# A minibinder on the strand and helices of NinB

The surface that this binder covered on NinB, a protein from Pseudomonadota, combined an exposed β-strand edge, a neighboring helical patch rich in hydrophobic side chains, and the loops around them. The binder was a 63-residue miniprotein that met this surface with an N-terminal strand and two helices.

Target sequence: MKGSLKMSDKFIRKFGKENRRAIMTTAWEVSGSLTDDGKRAMITIEPITRSHEQNAKLHAMLADIATQKLFNGKKLAVEQWKMLFVSGHSIATGGQAEMAIGLEGEVVNLRESTAKMSVSRCASLIEYIQAWGAMNDVRFRAKWD

Starting binder: QLYLSLNREELIEALKELYRREVPGGSPPSEEFINWLRQFASIFPINFEEFMREAEAEAAARQ

Computed backbone of the complex, before any changes:
């Protein structure tokens, strides 16, 4: 059975000294499901990087926007806001926007770039969204989850 | 749907095409379209007032 139409079935968790045991217990349980089915798995443990922290901040900001703003009278999901800002930022910095054009020429269904974002590009995107939020009365939370 | 990678100039032309379909025969665009376009322009840094001037002038020239 497809575990739904997920593009990735990876189990990914951040942890530190305070929750290492709890996270590893969960990972053990999740991995058991795979190996009980006769599947093989790979485990990767790496230090948290600046890009991990930036990605978390980016998603927290997009969640604040999704909660506080409508787009054309409609409430968009976090991923829809992400597609808009990634594309808009790309245009703002001299790049290209990933677009979907309908049969009648409407500009809809912006596709998220799948390219991995550099630390500097992500920092620029965060600043771009912060500026937009300031101009649009978005309150960004002081604490990022 | 057709997937495209557009630069700024290509995006503006696509939006002008959409504008022309919204105002056939020179009638003014709907309030919904204007509100959408204004929000879109704030995210894809397009000068809304400049875009509207150009789109209106081009539509008038097609008369």

In the starting model, binder residues Leu2, Leu4 and Leu6 formed backbone hydrogen bonds with target Ile101, Met99 and Ala97, respectively. The binder's first helix lay across target Ile91 and the Gly105 loop, while its second helix reached the patch around target Phe71 and Trp132.

Nothing was measured in the lab: all structures were predicted, and each effect was judged from the computed interface. Each trial added a mutation to the best design so far, called the template.

## The two binder helices and the target's Gly105 loop

Trial 1 introduced L15E in the first helix, and predicted binding was much weaker. Leu15 had only grazed target Val107, yet with glutamate the binder could not be placed reliably. A charge may have been poorly tolerated in this nonpolar setting, or may have disturbed the binder's own fold.

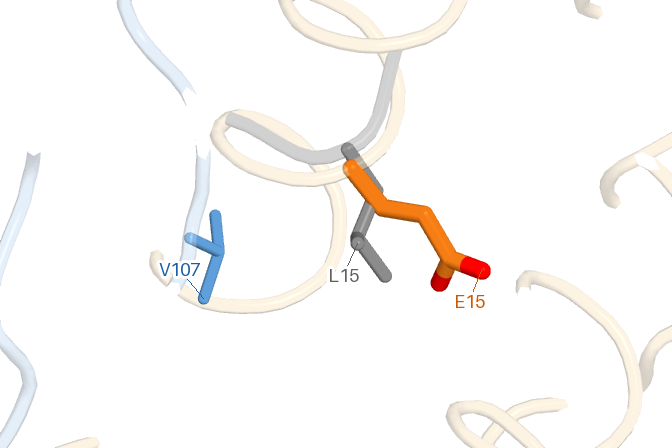
L15E beside target Val107, with the variant overlaid on the earlier pose, the old side chain in gray, the new one in orange and the target in blue. Here and below, any dashes link polar atoms that lie close in one sampled model; the text goes by what most predictions agree on, which may be fewer bonds.

In trial 2, F40I in the second helix was computed to be unfavorable. Phe40 had rested against target Met99, whereas Ile40 met Phe71 and Val107, and binder Leu18 lost its contact with target Glu106. The shorter, branched side chain probably filled this space less well than the flat ring.

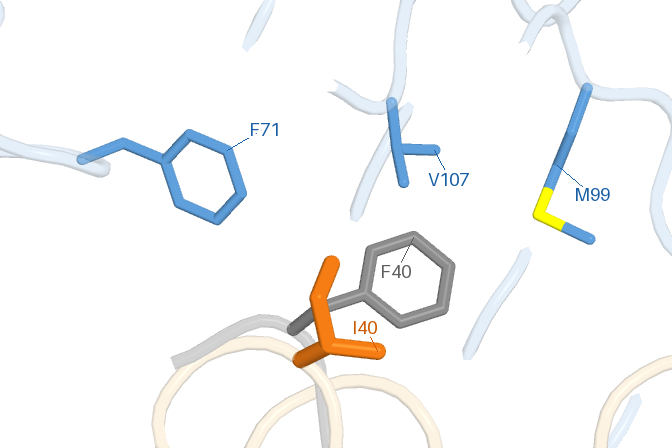
F40I with target Phe71, Met99 and Val107.

Trial 3, R21S in the first helix, was predicted to destabilize the complex greatly. Arg21 had made only marginal contact with target Gly105, but the serine variant had no dependable binding pose. That contact hardly explained the loss, although serine gave up both reach and positive charge near an acidic target loop.

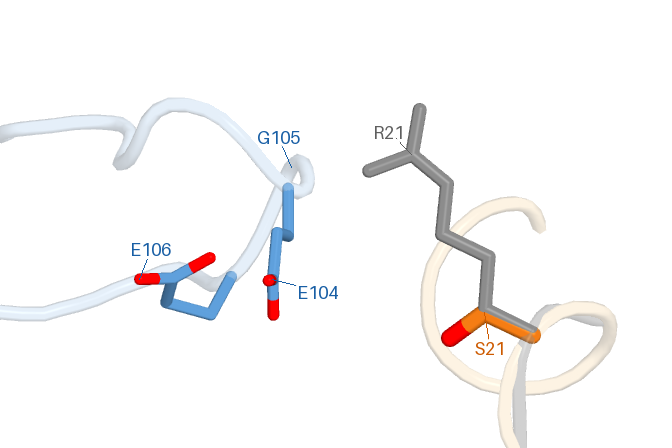
R21S overlaid on the earlier pose, with target Glu104, Gly105 and Glu106.

## The paired strands and the aromatic patch

L2M, on the binder strand, left the modelled interface about as good as before in trial 4. Leu2's backbone hydrogen bond to target Ile101 gave way to light contacts with Met99, Ala100 and Ile101. Binder Trp36 gained a contact with target Gly105 while Leu18 lost Glu106, so the changes may have offset one another. The mutation was not kept.

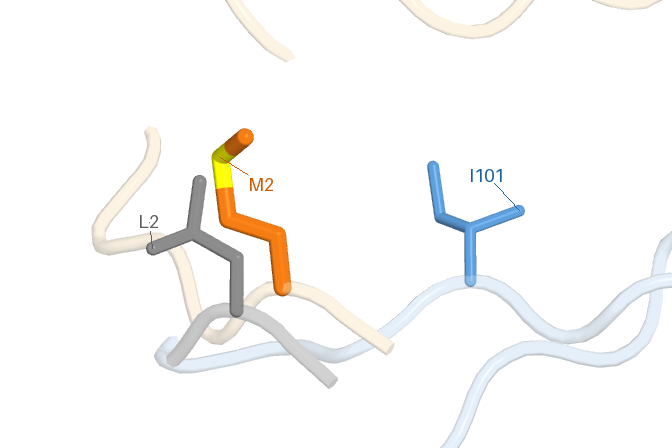
L2M with target Ile101.

With S42H in trial 5, the modelled interface deteriorated sharply. Ser42, in the second helix, had hydrogen-bonded to target Trp132. Histidine only brushed Trp132 and Asn136, and binder Leu18 again lost target Glu106. Either the missing bond or the added bulk could have been responsible, and this trial alone could not separate them.

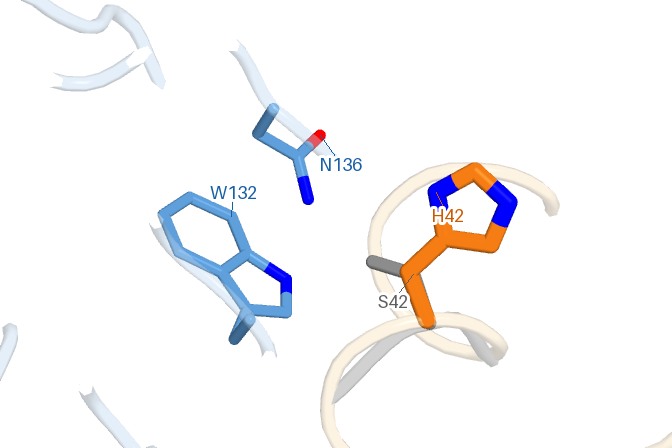
S42H with target Trp132 and Asn136.

Trial 6 placed S5V in the strand, and predicted binding was stronger. Ser5 had hydrogen-bonded to target Gln96, whereas Val5 paired with the backbone of Met99 and lay against Met99 and Ile101. The strand pairing had slipped by one residue, with binder Tyr3 and Val5 taking over the backbone bonds of Leu2 and Leu4. Valine favors β-strands and offers a nonpolar surface, either of which may have helped. S5V entered the template.

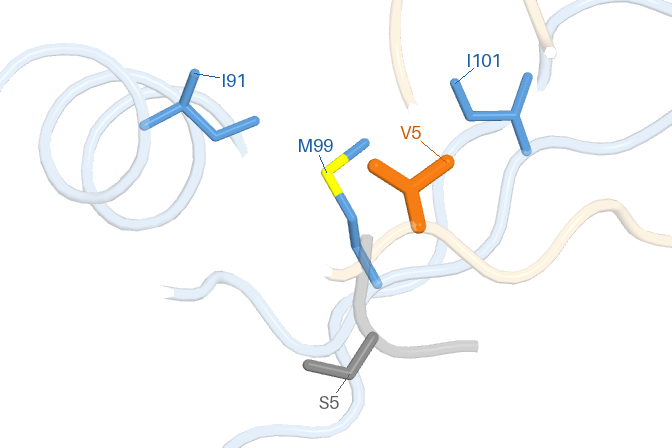
S5V with target Ile91, Met99 and Ile101, the old binder overlaid on the new pose.

I43H, in trial 7, was computed to be highly unfavorable. From the second helix, Ile43 had nestled among target Phe71, Trp81, Leu84, Phe85 and Trp132, with its backbone hydrogen-bonded to Tyr128. The histidine variant found no convincing position on the target, probably because a polar ring was a poor match for so hydrophobic a pocket.

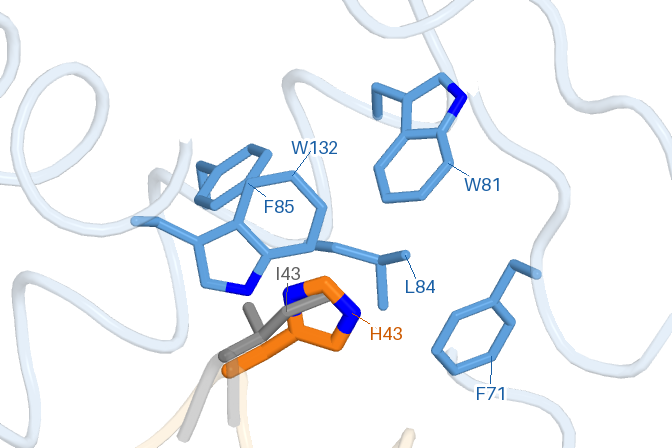
I43H overlaid on the earlier pose, with target Phe71, Trp81, Leu84, Phe85 and Trp132.

## Helix contacts with target Val107, Ile91 and Leu103

The F40Y variant of trial 8 was predicted to bind more weakly. In this template, binder Phe40 leaned on target Val107, and tyrosine did the same, so the contacts did not explain the difference. The added hydroxyl may have been costly to bury. Neither isoleucine nor tyrosine had matched phenylalanine here.

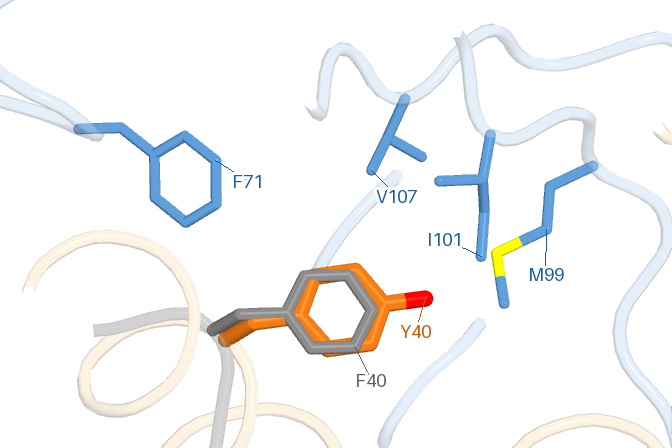
F40Y with target Phe71, Met99, Ile101 and Val107.

Trial 9 tested L11Y in the first helix, and the modelled interface deteriorated severely. Both side chains sat against target Ile91, but the surroundings rearranged: binder Phe40 gained target Phe71 and Ile101, Phe44 gained Leu84, and Leu6 lost Glu98. The larger ring may have forced a poorer overall fit despite the new contacts.

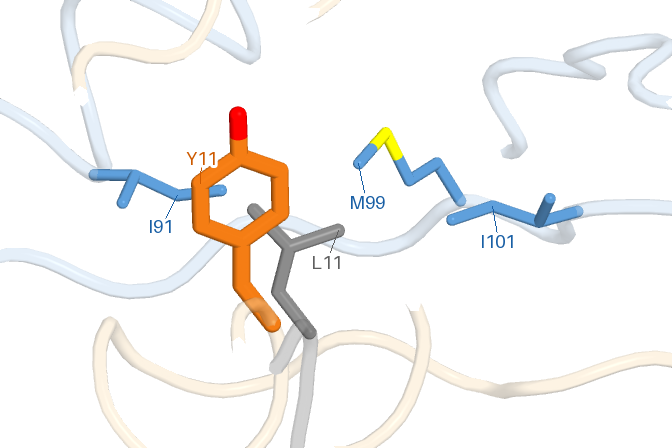
L11Y with target Ile91, Met99 and Ile101.

Predicted binding was much weaker with R21M in trial 10. Binder Arg21 had by now settled against target Leu103, which methionine scarcely reached. The binder strand also shifted, with Leu2 replacing Tyr3 as the backbone partner of target Ile101. Since both a small polar and a long nonpolar replacement fared badly, arginine's charge may have mattered near target Glu104 and Glu106, although no salt bridge was seen.

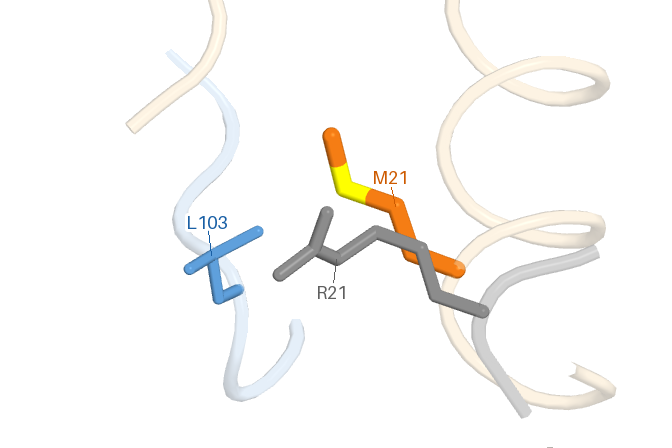
R21M with target Leu103.

## The rim at target Trp132 and Tyr128

In trial 11, S42G made essentially no difference to predicted binding and was not retained. Glycine lost the hydrogen bond to target Trp132 and kept only a faint contact. The bond therefore appeared dispensable, which suggested that the earlier histidine had suffered from its own bulk or chemistry.

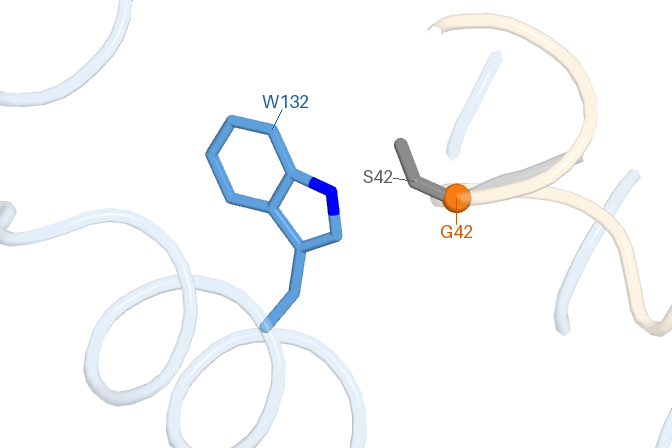
S42G with target Trp132.

P45A, in the loop after the second helix, was predicted to stabilize the complex in trial 12. Pro45 had pressed against target Ile91 and Ala92, while alanine only skimmed Ala92 and Tyr128. These lighter contacts did not account for the gain, but removing proline's ring may have let the backbone relax. The template now carried S5V and P45A.

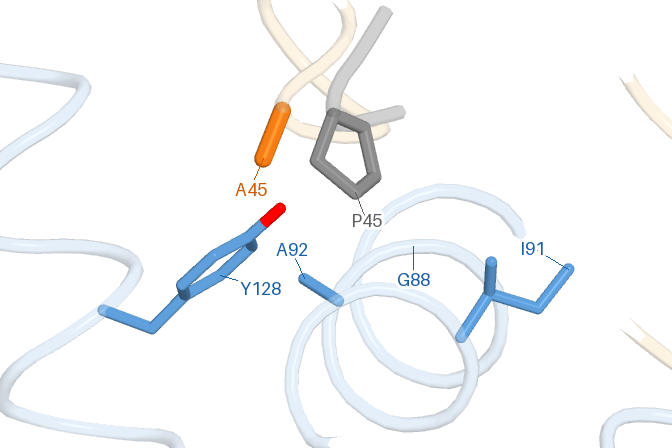
P45A with target Gly88, Ile91, Ala92 and Tyr128.

## Around target Ile101

Trial 13 made Y3L in the binder strand, with no appreciable effect on predicted binding. Leucine preserved the backbone hydrogen bond to target Ile101, consistent with a position that worked mainly through its main chain. The template kept Tyr3.

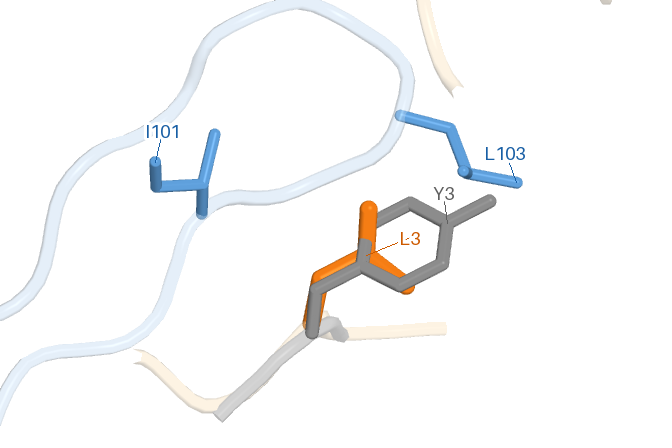
Y3L with target Ile101 and Leu103.

With A14Y in the first helix, the modelled interface improved in trial 14. Ala14 had made no consistent contact, whereas tyrosine reached target Ile101 and hydrogen-bonded to the backbone of Gly105. Its ring and polar tip plausibly suited a spot where a hydrophobic side chain adjoined exposed loop backbone. The binder strand also returned to its original pairing: Leu4 bonded to target Met99 again, and Tyr3 lay against Ala100 and Arg111. A14Y joined S5V and P45A in the template.

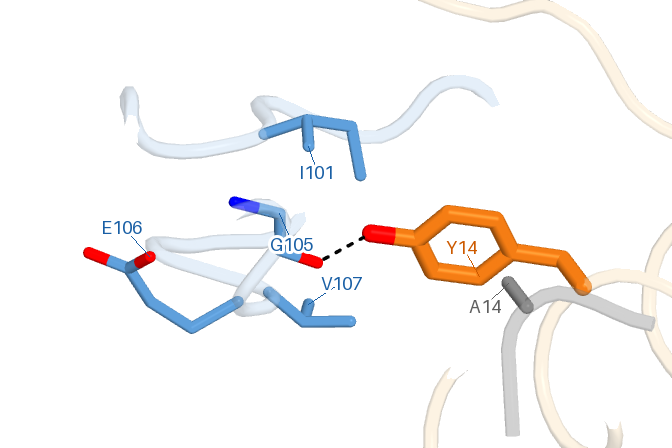
A14Y with target Ile101, Gly105, Glu106 and Val107.

L4V was computed to be roughly neutral in trial 15 and was not carried forward. Like leucine, valine paired with the backbone of target Met99 and touched Ile101, so either aliphatic residue seemed adequate at this strand position.

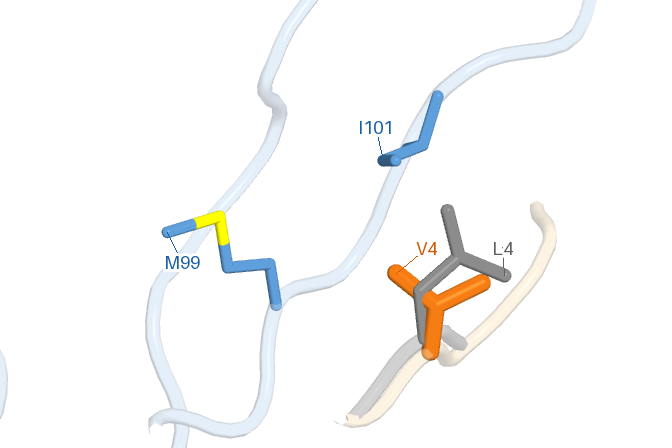
L4V with target Met99 and Ile101.

## The flanking target loops

Trial 16, L18Q in the first helix, was predicted to destabilize the complex. Leu18 had lightly touched target Gly105, Glu106 and Val107, while glutamine held no lasting contact. Binder Leu2 lost its backbone bond to target Ile101 and Tyr3 lost its packing, although Leu4 and Ala45 gained contacts. A nonpolar residue here may have helped seat the helix and strand together.

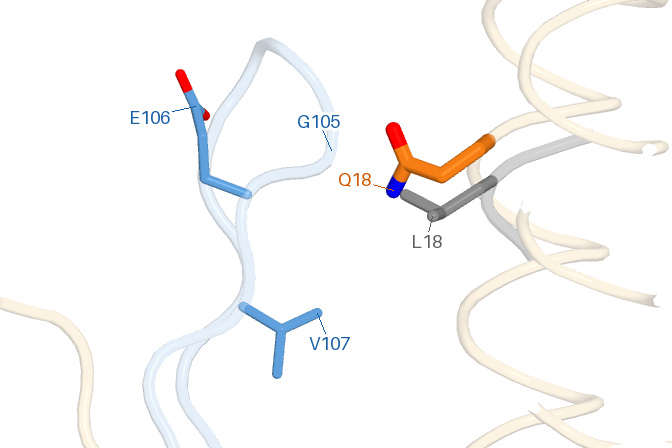
L18Q with target Gly105, Glu106 and Val107.

In trial 17, the Q39I variant was predicted to bind more weakly. Gln39, in the second helix, had lain against target Phe71 while hydrogen-bonding to the backbone of Leu70 and Asn72. Isoleucine kept the Phe71 contact but lacked the amide for those bonds, which was the likely cost.

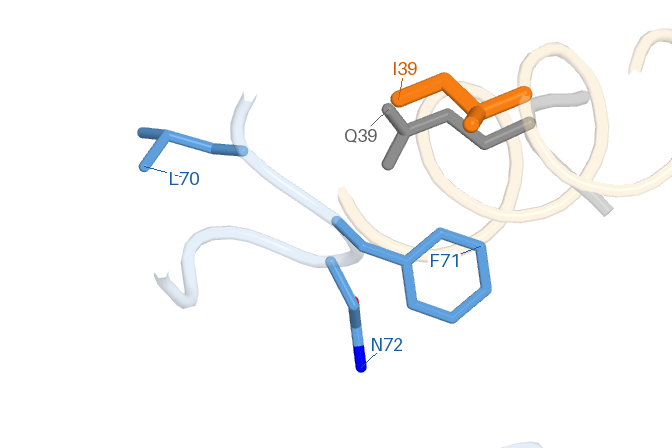
Q39I with target Leu70, Phe71 and Asn72.

## The whole interface

The best design combined S5V, A14Y and P45A. It was predicted to bind much more tightly than the starting binder, and its interface was modelled with confidence.

Final binder: QLYLVLNREELIEYLKELYRREVPGGSPPSEEFINWLRQFASIFAINFEEFMREAEAEAAARQ

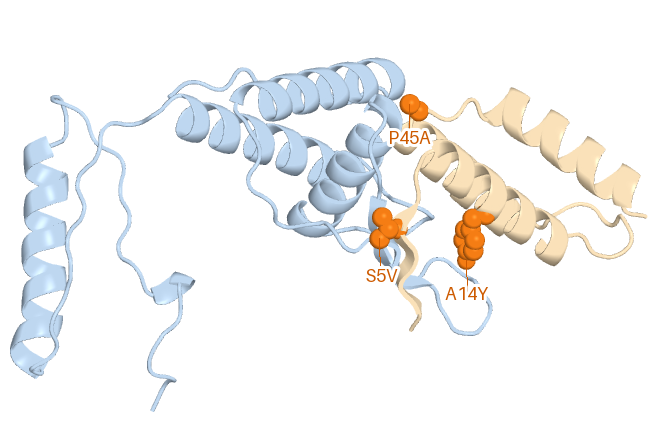
The final complex, with the target in pale blue, the binder in pale orange and the side chains changed from the start as orange spheres.

The predictions favored a binder that paired a strand with the target's Ala97 to Ile101 edge through the backbone of positions 2, 4 and 6. Positions 2, 3 and 4 accepted the hydrophobic replacements tried. Valine was preferred to serine at position 5, where it finally lay against target Gln96 and Glu98.

On the binder's helices, the predictions favored nonpolar side chains of fitting shape: Ile43 in the aromatic pocket, Leu11 against target Ile91 and Met99, and Leu15, Leu18 and Phe40 in what appeared to be supporting roles. Arg8, Trp36 and Phe44 also contacted the target but were never varied. At the edges, the models favored side chains able to hydrogen-bond to target loop backbone, with Tyr14 reaching Gly105, Arg21 reaching Glu104, and Gln39 reaching Leu70 and Asn72. Small residues suited binder positions 42 and 45, and Ala45 ended up against target Tyr128, bonded to it through the binder's backbone.

The changes to avoid, according to these predictions, were polar or charged residues at binder positions 15, 18 and 43, bulky rings at 11 and 42, isoleucine or tyrosine at 40, and loss of the arginine at 21 or the glutamine amide at 39.